Substitutions in a minibinder directed at an E2 ubiquitin-conjugating enzyme

The starting design was a helical minibinder of 89 residues, modelled against strands, loops and a helix of a eukaryotic E2 ubiquitin-conjugating enzyme. All structures and binding outcomes described here were computed rather than measured.

Target sequence: MSTPARKRLMRDFKRLQQDPPAGISGAPQDNNIMFWNAVIFGPDDTPWDGGTFKLTLQFMEDYPNKPPTVRFVSRMFHPNIYADGSICLDILQNQWSPIYDVAAILTSIQSLLCDPNPNSPANSEAARMFSENKREYNRRVREIVEQSWTAD

Starting design: DKEIKRVRRKRMRFLKKYPEAIFPGDSGGITRPERLKKLIEEHPEVLKELDELLEEVLEARKKVSSEEVDRMVKLLEKLREEFKEVLNQ

Predicted structure:
């Protein structure tokens, strides 16, 4: 019997198939609607351009009442992304709402790449560099973009 | 450089159309070869589109000296070899 979480995830997946947001892709891993692969493509005309950043989303049976655990598999260098790939983003924490679906989650993370939140530093080196030496920050981001290609 | 940006956009367009080509390897009990075989079965045009993209990136390499373009060639050639391998099974 299908659970409410599984039914909701099937609707989320159907939406992603029918009306994919630009630069975002996501799908359940085979045989497990509760665990997804996703890719966020670096936005055009940003330092992230050309990047193919892989993520996983782990859902629990309390979805959509609670957010999934979202983690970058690709190595990242960003003020709000921890070294282990976990993400400091309010909608994944205390500002979660059941109205957010997978498309909204991934779109919010893509938006975070180019618009770091100074109030939620997860990587102090990246945060400092973003504010104090943007040229070096962008150089480090371009290295991260290149690294994202080797996991292809 | 305009040539580098042009082929970057074409590669990104290809990957956005066929994201299964870059999902992590083993996931949910299906291997990367199985995933690529399924991709070809569902979208046989992927092979022609990959060949066309590789040809465009190779032409760009003739015009510019770029580590990014060299990396694109290597990555696309590897993907093409992976498709050949699954077709021979």
């Amino acid at each position: 019997m299908s659970t409410p979480a599984r039914k909701r995830l099937m609707r989320d997946f159907k939406r992603l198939q029918q009306d994919p947001p630009a630069g975002i892709s996501g799908a359940p891993q085979d045989n497990n609607i509760m665990f997804w692969n996703a890719v966020i493509f670096g936005p055009d005309d940003t330092p992230w351009d050309g990047g193919t950043f892989k993520l996983t989303l782990q859902f629990m049976e309390d979805y959509p009442n609670k957010p999934p655990t979202v983690r970058f598999v690709s190595r990242m260098f960003h003020p709000n992304i921890y070294a282990d790939g976990s993400i400091c983003l309010d909608i994944l924490q205390n500002q979660w709402s059941p109205i957010y679906d997978v498309a909204a989650i991934l779109t919010s993370i893509q938006s975070l790449l180019c618009d770091p939140n100074p109030n939620s530093p997860a990587n102090s080196e990246a945060a400092r560099m973003f504010s104090e030496n943007k040229r070096e920050y962008n150089r480090r981001v371009r290295e991260i973009v290149e690294q994202s290609w080797t996991a292809d | 450089d305009k040539e580098i940006k042009r082929v970057r956009r074409k590669r990104m367009r290809f990957l956005k159309k066929y994201p299964e080509a870059i999902f992590p390897g083993d996931s949910g009990g299906i291997t990367r070869p199985e995933r690529l075989k399924k991709l070809i079965e569902e979208h046989p045009e992927v092979l022609k589109e990959l060949d066309e993209l590789l040809e465009e990136v190779l032409e760009a390499r003739k015009k510019v000296s770029s580590e990014e373009v060299d990396r694109m060639v290597k990555l696309l050639e590897k993907l093409r070899e992976e498709f050949k391998e699954v077709l021979n099974q």

On the binder's first helix, K5, R8 and R9 formed salt bridges with an acidic target loop containing D44, D45 and D49, while M12, L15 and K16 lay against target F41. In the following loop, binder I22 and F23 covered the strand around target V39. The fourth helix met target E146 and W149.

The first mutant changed E to R at position 67, and the predicted outcome for binding was an improvement. On the fourth helix, the glutamate had made no lasting contact, whereas the arginine formed a salt bridge with target E146. Either the new pairing or the removal of a negative charge near E146 could account for the gain. This mutant became the running best.

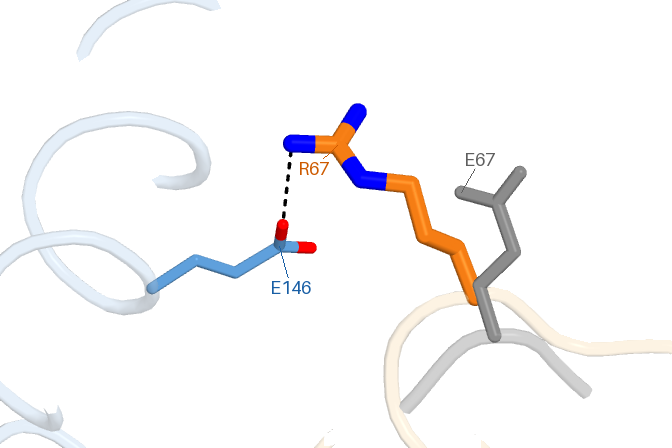
E to R at position 67 beside target E146, with the old side chain in gray, the new one in orange and the target in blue. Here and below, any dashes link polar atoms that lie close in one sampled model; a bond that most other predictions lack is treated as absent in the text.

The mutant with E to M at position 20 and L to V at position 53 was indistinguishable from the running best in predicted binding. Neither the loop position nor the third-helix position engaged the target before or after, and the pair was not kept.

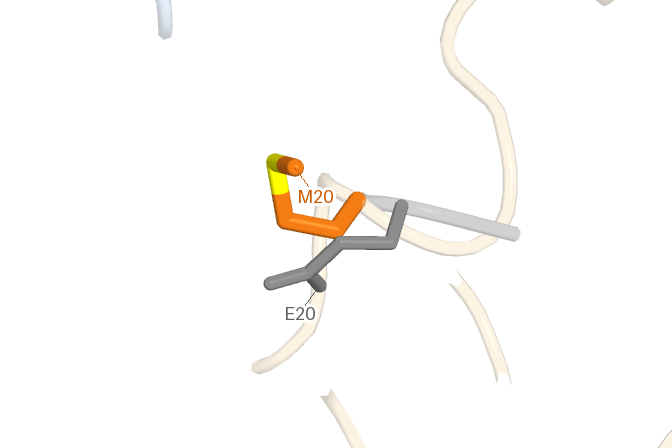
E to M at position 20, with no target residue near enough to draw.

Introduced into the running best, R to Y at position 8 and G to D at position 29 produced a large loss in predicted binding. Binder R8 had paired with target D49, but the tyrosine lay against target W149, and the loop aspartate only grazed target M10. The binder shifted and lost salt bridges to target D44 and D45, suggesting that charge pairing had helped to position the first helix.

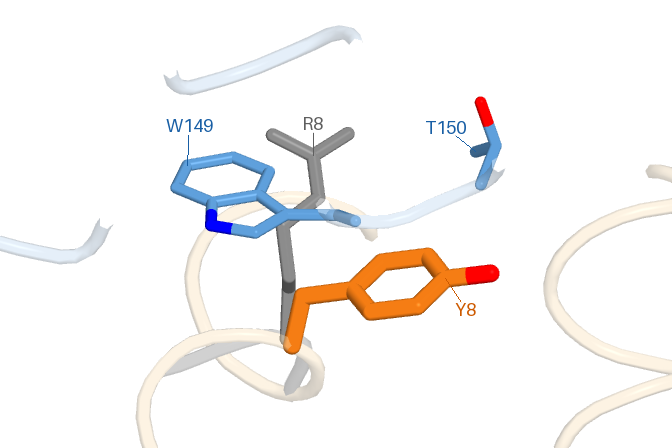
R to Y at position 8 near target W149 and T150, with the old binder laid onto the new pose.

The calculations indicated that F to P at position 23 with S to L at position 27 disfavored complex formation. Binder F23 had covered target N37, A38 and V39, whereas the proline met target W149 and T150. The leucine settled against target N37, apparently without making up for the lost cover.

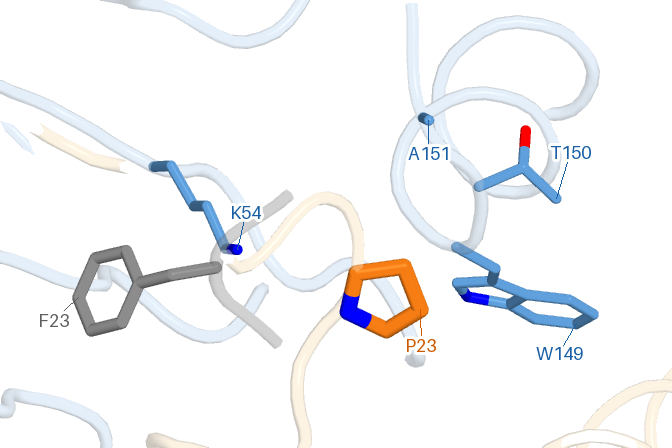
F to P at position 23 near target K54, W149 and T150, with the old binder laid onto the new pose.

Substituting R to W at position 11 and F to W at position 23 left a much weaker predicted binder. On the first helix, R11 had rested against target W149, which its replacement hardly reached. Binder W23 exchanged the contacts with target N37, A38 and V39 for A27, perhaps because the larger ring fitted poorly.

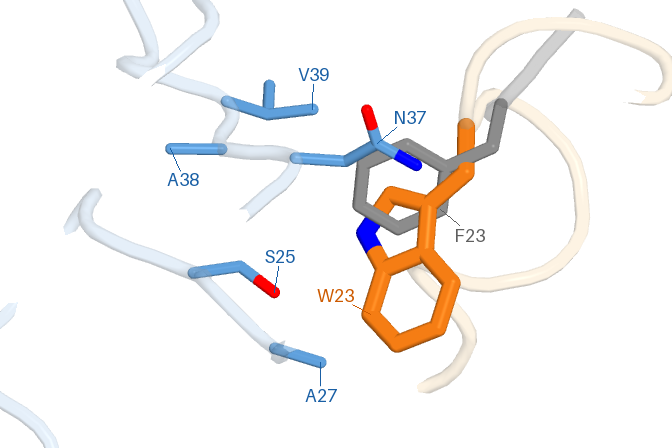
F to W at position 23 among target S25, A27, N37, A38 and V39.

The next mutant combined F to L at position 23 with L to A at position 75, and predicted binding improved. The leucine retained target A38 and V39, while the alanine, on the fourth helix, largely withdrew from target W149. Elsewhere, binder R11 gained a hydrogen bond to the backbone of target G50, L15 a contact with target F41, and K16 a salt bridge with target D44. Smaller side chains may have let the first helix seat better, and both were carried forward.

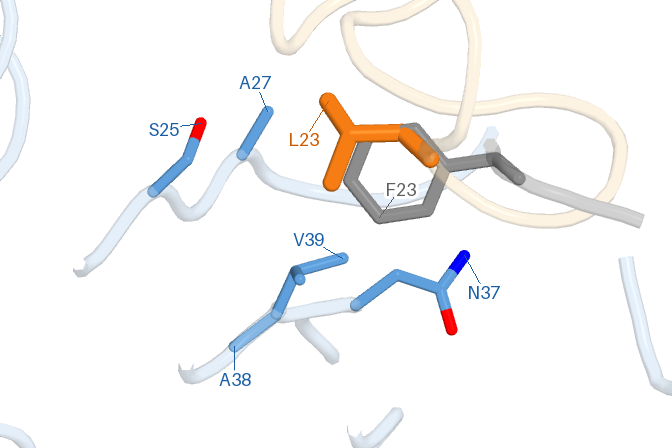
F to L at position 23 beside target N37, A38 and V39.

Set against this new running best, P to A at position 19 with P to T at position 24 was computed to be inferior. The alanine kept target F41 but lost S25, and the threonine kept target N37 but lost K54. Binder I22 also left target F41 and T52, so the rigid prolines may have helped to shape the loop.

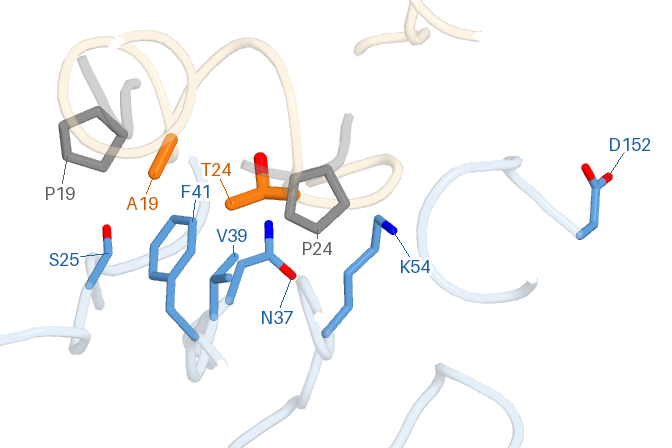
P to A at position 19 and P to T at position 24, with target S25, N37, F41 and K54.

Together, R to M at position 11 and R to E at position 61 produced a large loss in modelled binding. The methionine still touched target W149, but its side chain could not donate the hydrogen bond to target G50, and binder M12 lost target F41. Position 61, on the third helix, made no sustained contact in either form.

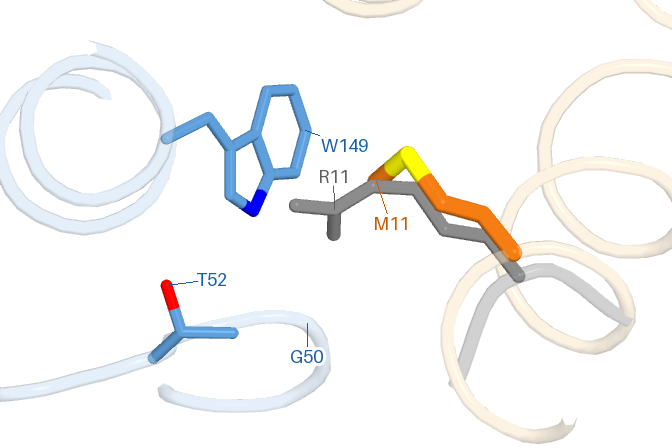
R to M at position 11 with target G50, T52 and W149.

In the calculations, P to F at position 19 with P to Q at position 24 disfavored the complex. The phenylalanine spread from target S25 across to V39, leaving F41, and the glutamine hydrogen-bonded to target N37. However, the binder shifted, and its R9 and K16 lost salt bridges to target D45 and D44, respectively. Broader loop contact seemed to come at the expense of the first helix.

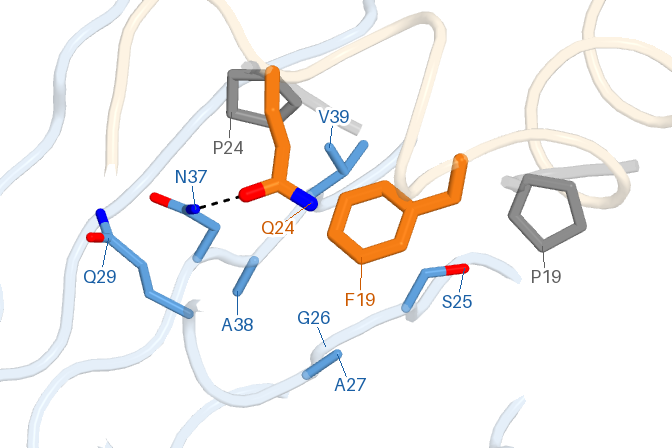
P to F at position 19 and P to Q at position 24, with target S25, G26, N37, A38 and V39.

Changing P to T at position 19 and L to Y at position 23 made the binder much weaker in prediction. The threonine traded target S25 for V39, and the tyrosine left target A38 and hydrogen-bonded to T52. Binder R11 lost its bond to target G50, which may have outweighed the new one.

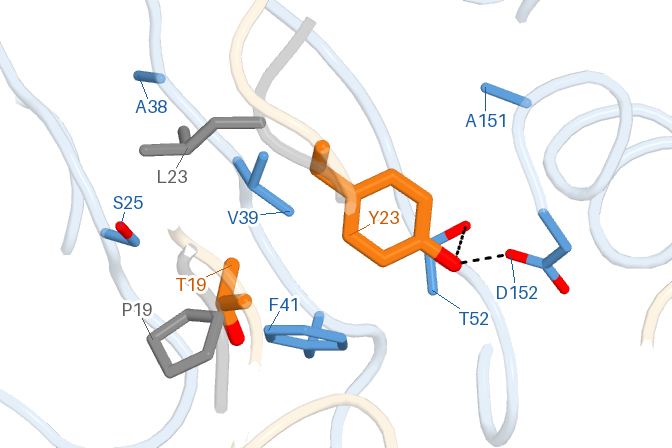
P to T at position 19 and L to Y at position 23, with target S25, A38, V39, F41 and T52.

The fourth helix then received R to K at position 67 and E to Y at position 68, and predicted binding declined sharply. The lysine did not maintain the salt bridge to target E146. The tyrosine kept the glutamate's packing against target E146 and W149, but had no charge to pair with target R142.

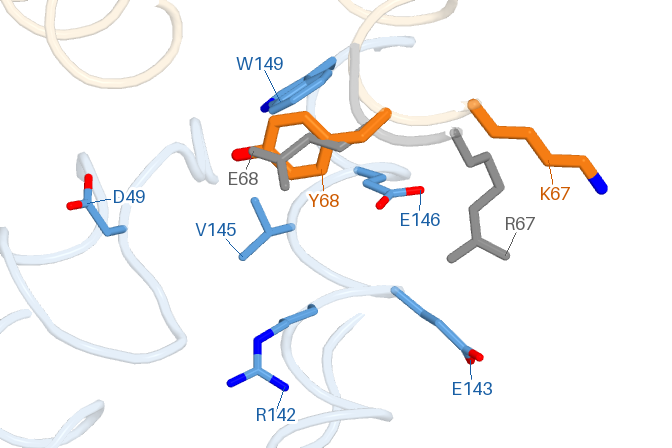
R to K at position 67 and E to Y at position 68, with target R142, E146 and W149.

On its own, R to M at position 11 was far inferior to the running best in computed binding. Contact with target W149 again survived, while the bond to target G50 and the contact between binder M12 and target F41 disappeared. Binder R9 also lost its salt bridge to target D45. This substitution thus sufficed for a large loss, implying that arginine's polar, charged tip mattered.

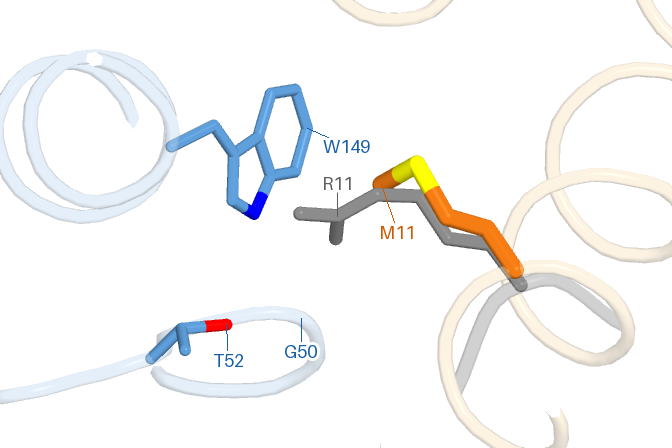
R to M at position 11 beside target G50, T52 and W149.

Introducing G to E at position 25 produced a loss in predicted binding. The glycine had no stable contact, and the glutamate only brushed target N37. The contacts did not explain the result, although the loop may have needed glycine's backbone freedom.

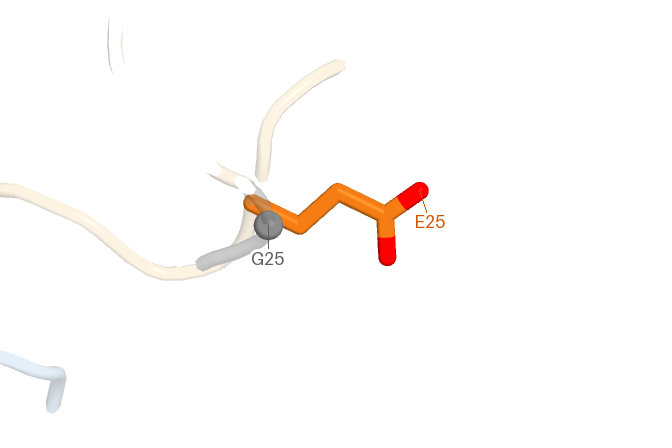
G to E at position 25, with no target residue close enough to show.

The calculations indicated that E to M at position 20 with R to E at position 61 favored complex formation. Neither position held the target before or after. Nearby in the loop, binder D26 gained hydrogen bonds to target N37 and the backbone of target D30, while binder P24 left target N37 and K54. The benefit was presumably indirect and could not be assigned to either substitution. Both entered the running best.

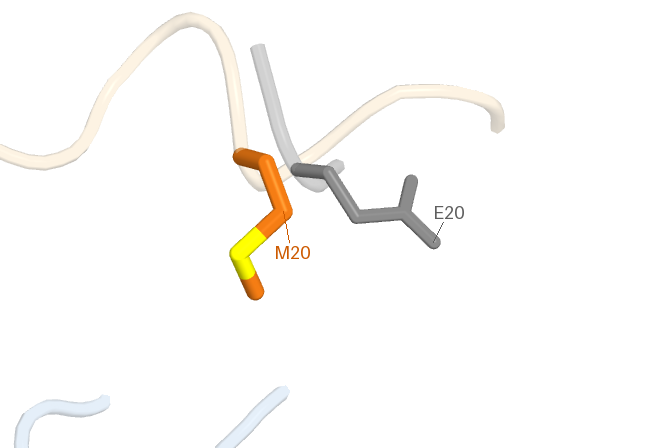
E to M at position 20, with no target residue within drawing distance.

Swapping R to N at both positions 67 and 71 left a predicted binder of about equal strength. Both salt bridges to target E146 vanished, but binder N71 hydrogen-bonded to that residue and stayed against target W149. Neutral polar side chains therefore appeared adequate here. The running best was unchanged.

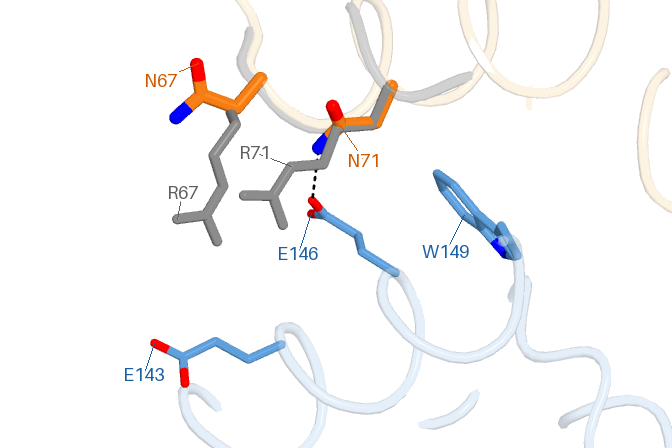
R to N at positions 67 and 71, with target E143, E146 and W149.

With I to Q at position 22 and E to L at position 68, the predicted outcome was a steep decline. The glutamine kept target V39 and F41 but lost T52, and brought a polar group to a hydrophobic surface. The leucine gave up the salt bridge to target R142, and binder R8 lost its own to target D49. Either substitution could have been responsible.

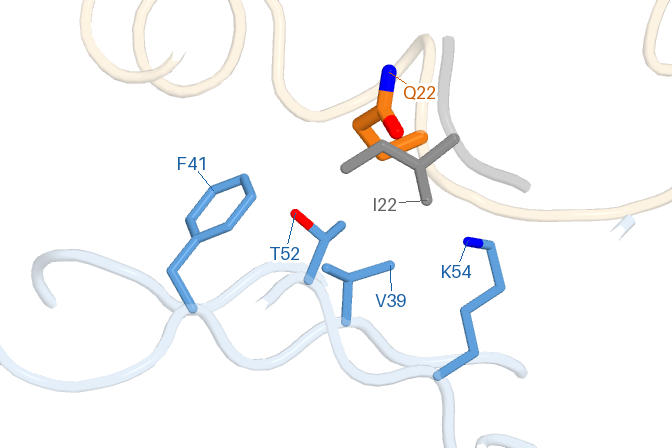
I to Q at position 22 among target V39, F41, T52 and K54.

The best design overall carried E to M at position 20, F to L at position 23, R to E at position 61, E to R at position 67 and L to A at position 75. It was predicted to bind far better than the starting design, and its interface was modelled with confidence.

Final design: DKEIKRVRRKRMRFLKKYPMAILPGDSGGITRPERLKKLIEEHPEVLKELDELLEEVLEAEKKVSSREVDRMVKALEKLREEFKEVLNQ

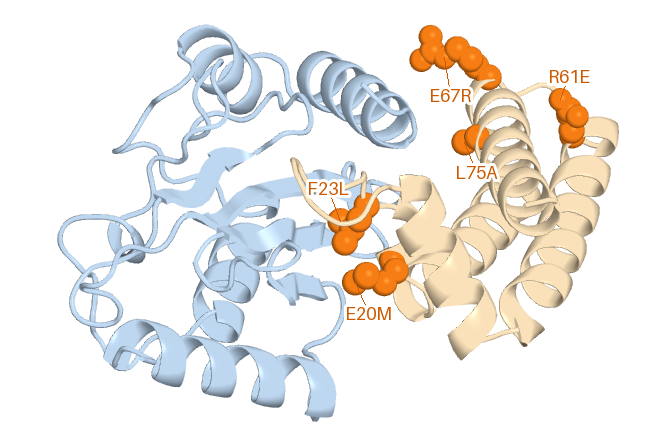
The whole final complex, with the target in pale blue, the binder in pale orange and the side chains that differ from the start as orange spheres.

Against this target, the predictions favored a first helix with basic side chains at positions 5, 8, 9 and 16 facing target D44, D45 and D49, and hydrophobic ones at 12 and 15 against target F41. The clearest single preference was for arginine at position 11, reaching both target W149 and the backbone of target G50. In the loop, they favored isoleucine at 22 and leucine at 23 over target V39, with prolines at 19 and 24 and glycine at 25. On the fourth helix, they favored glutamate at 68 opposite target R142, and accepted either arginines or asparagines at 67 and 71 near target E146. Most of these preferences rested on paired substitutions or on contacts alone. With that caution, the changes to avoid were replacing the arginines at 8 and 11, placing tryptophan, tyrosine or proline at 23, removing the charge at 68, and adding loop contacts at the cost of those made by the first helix.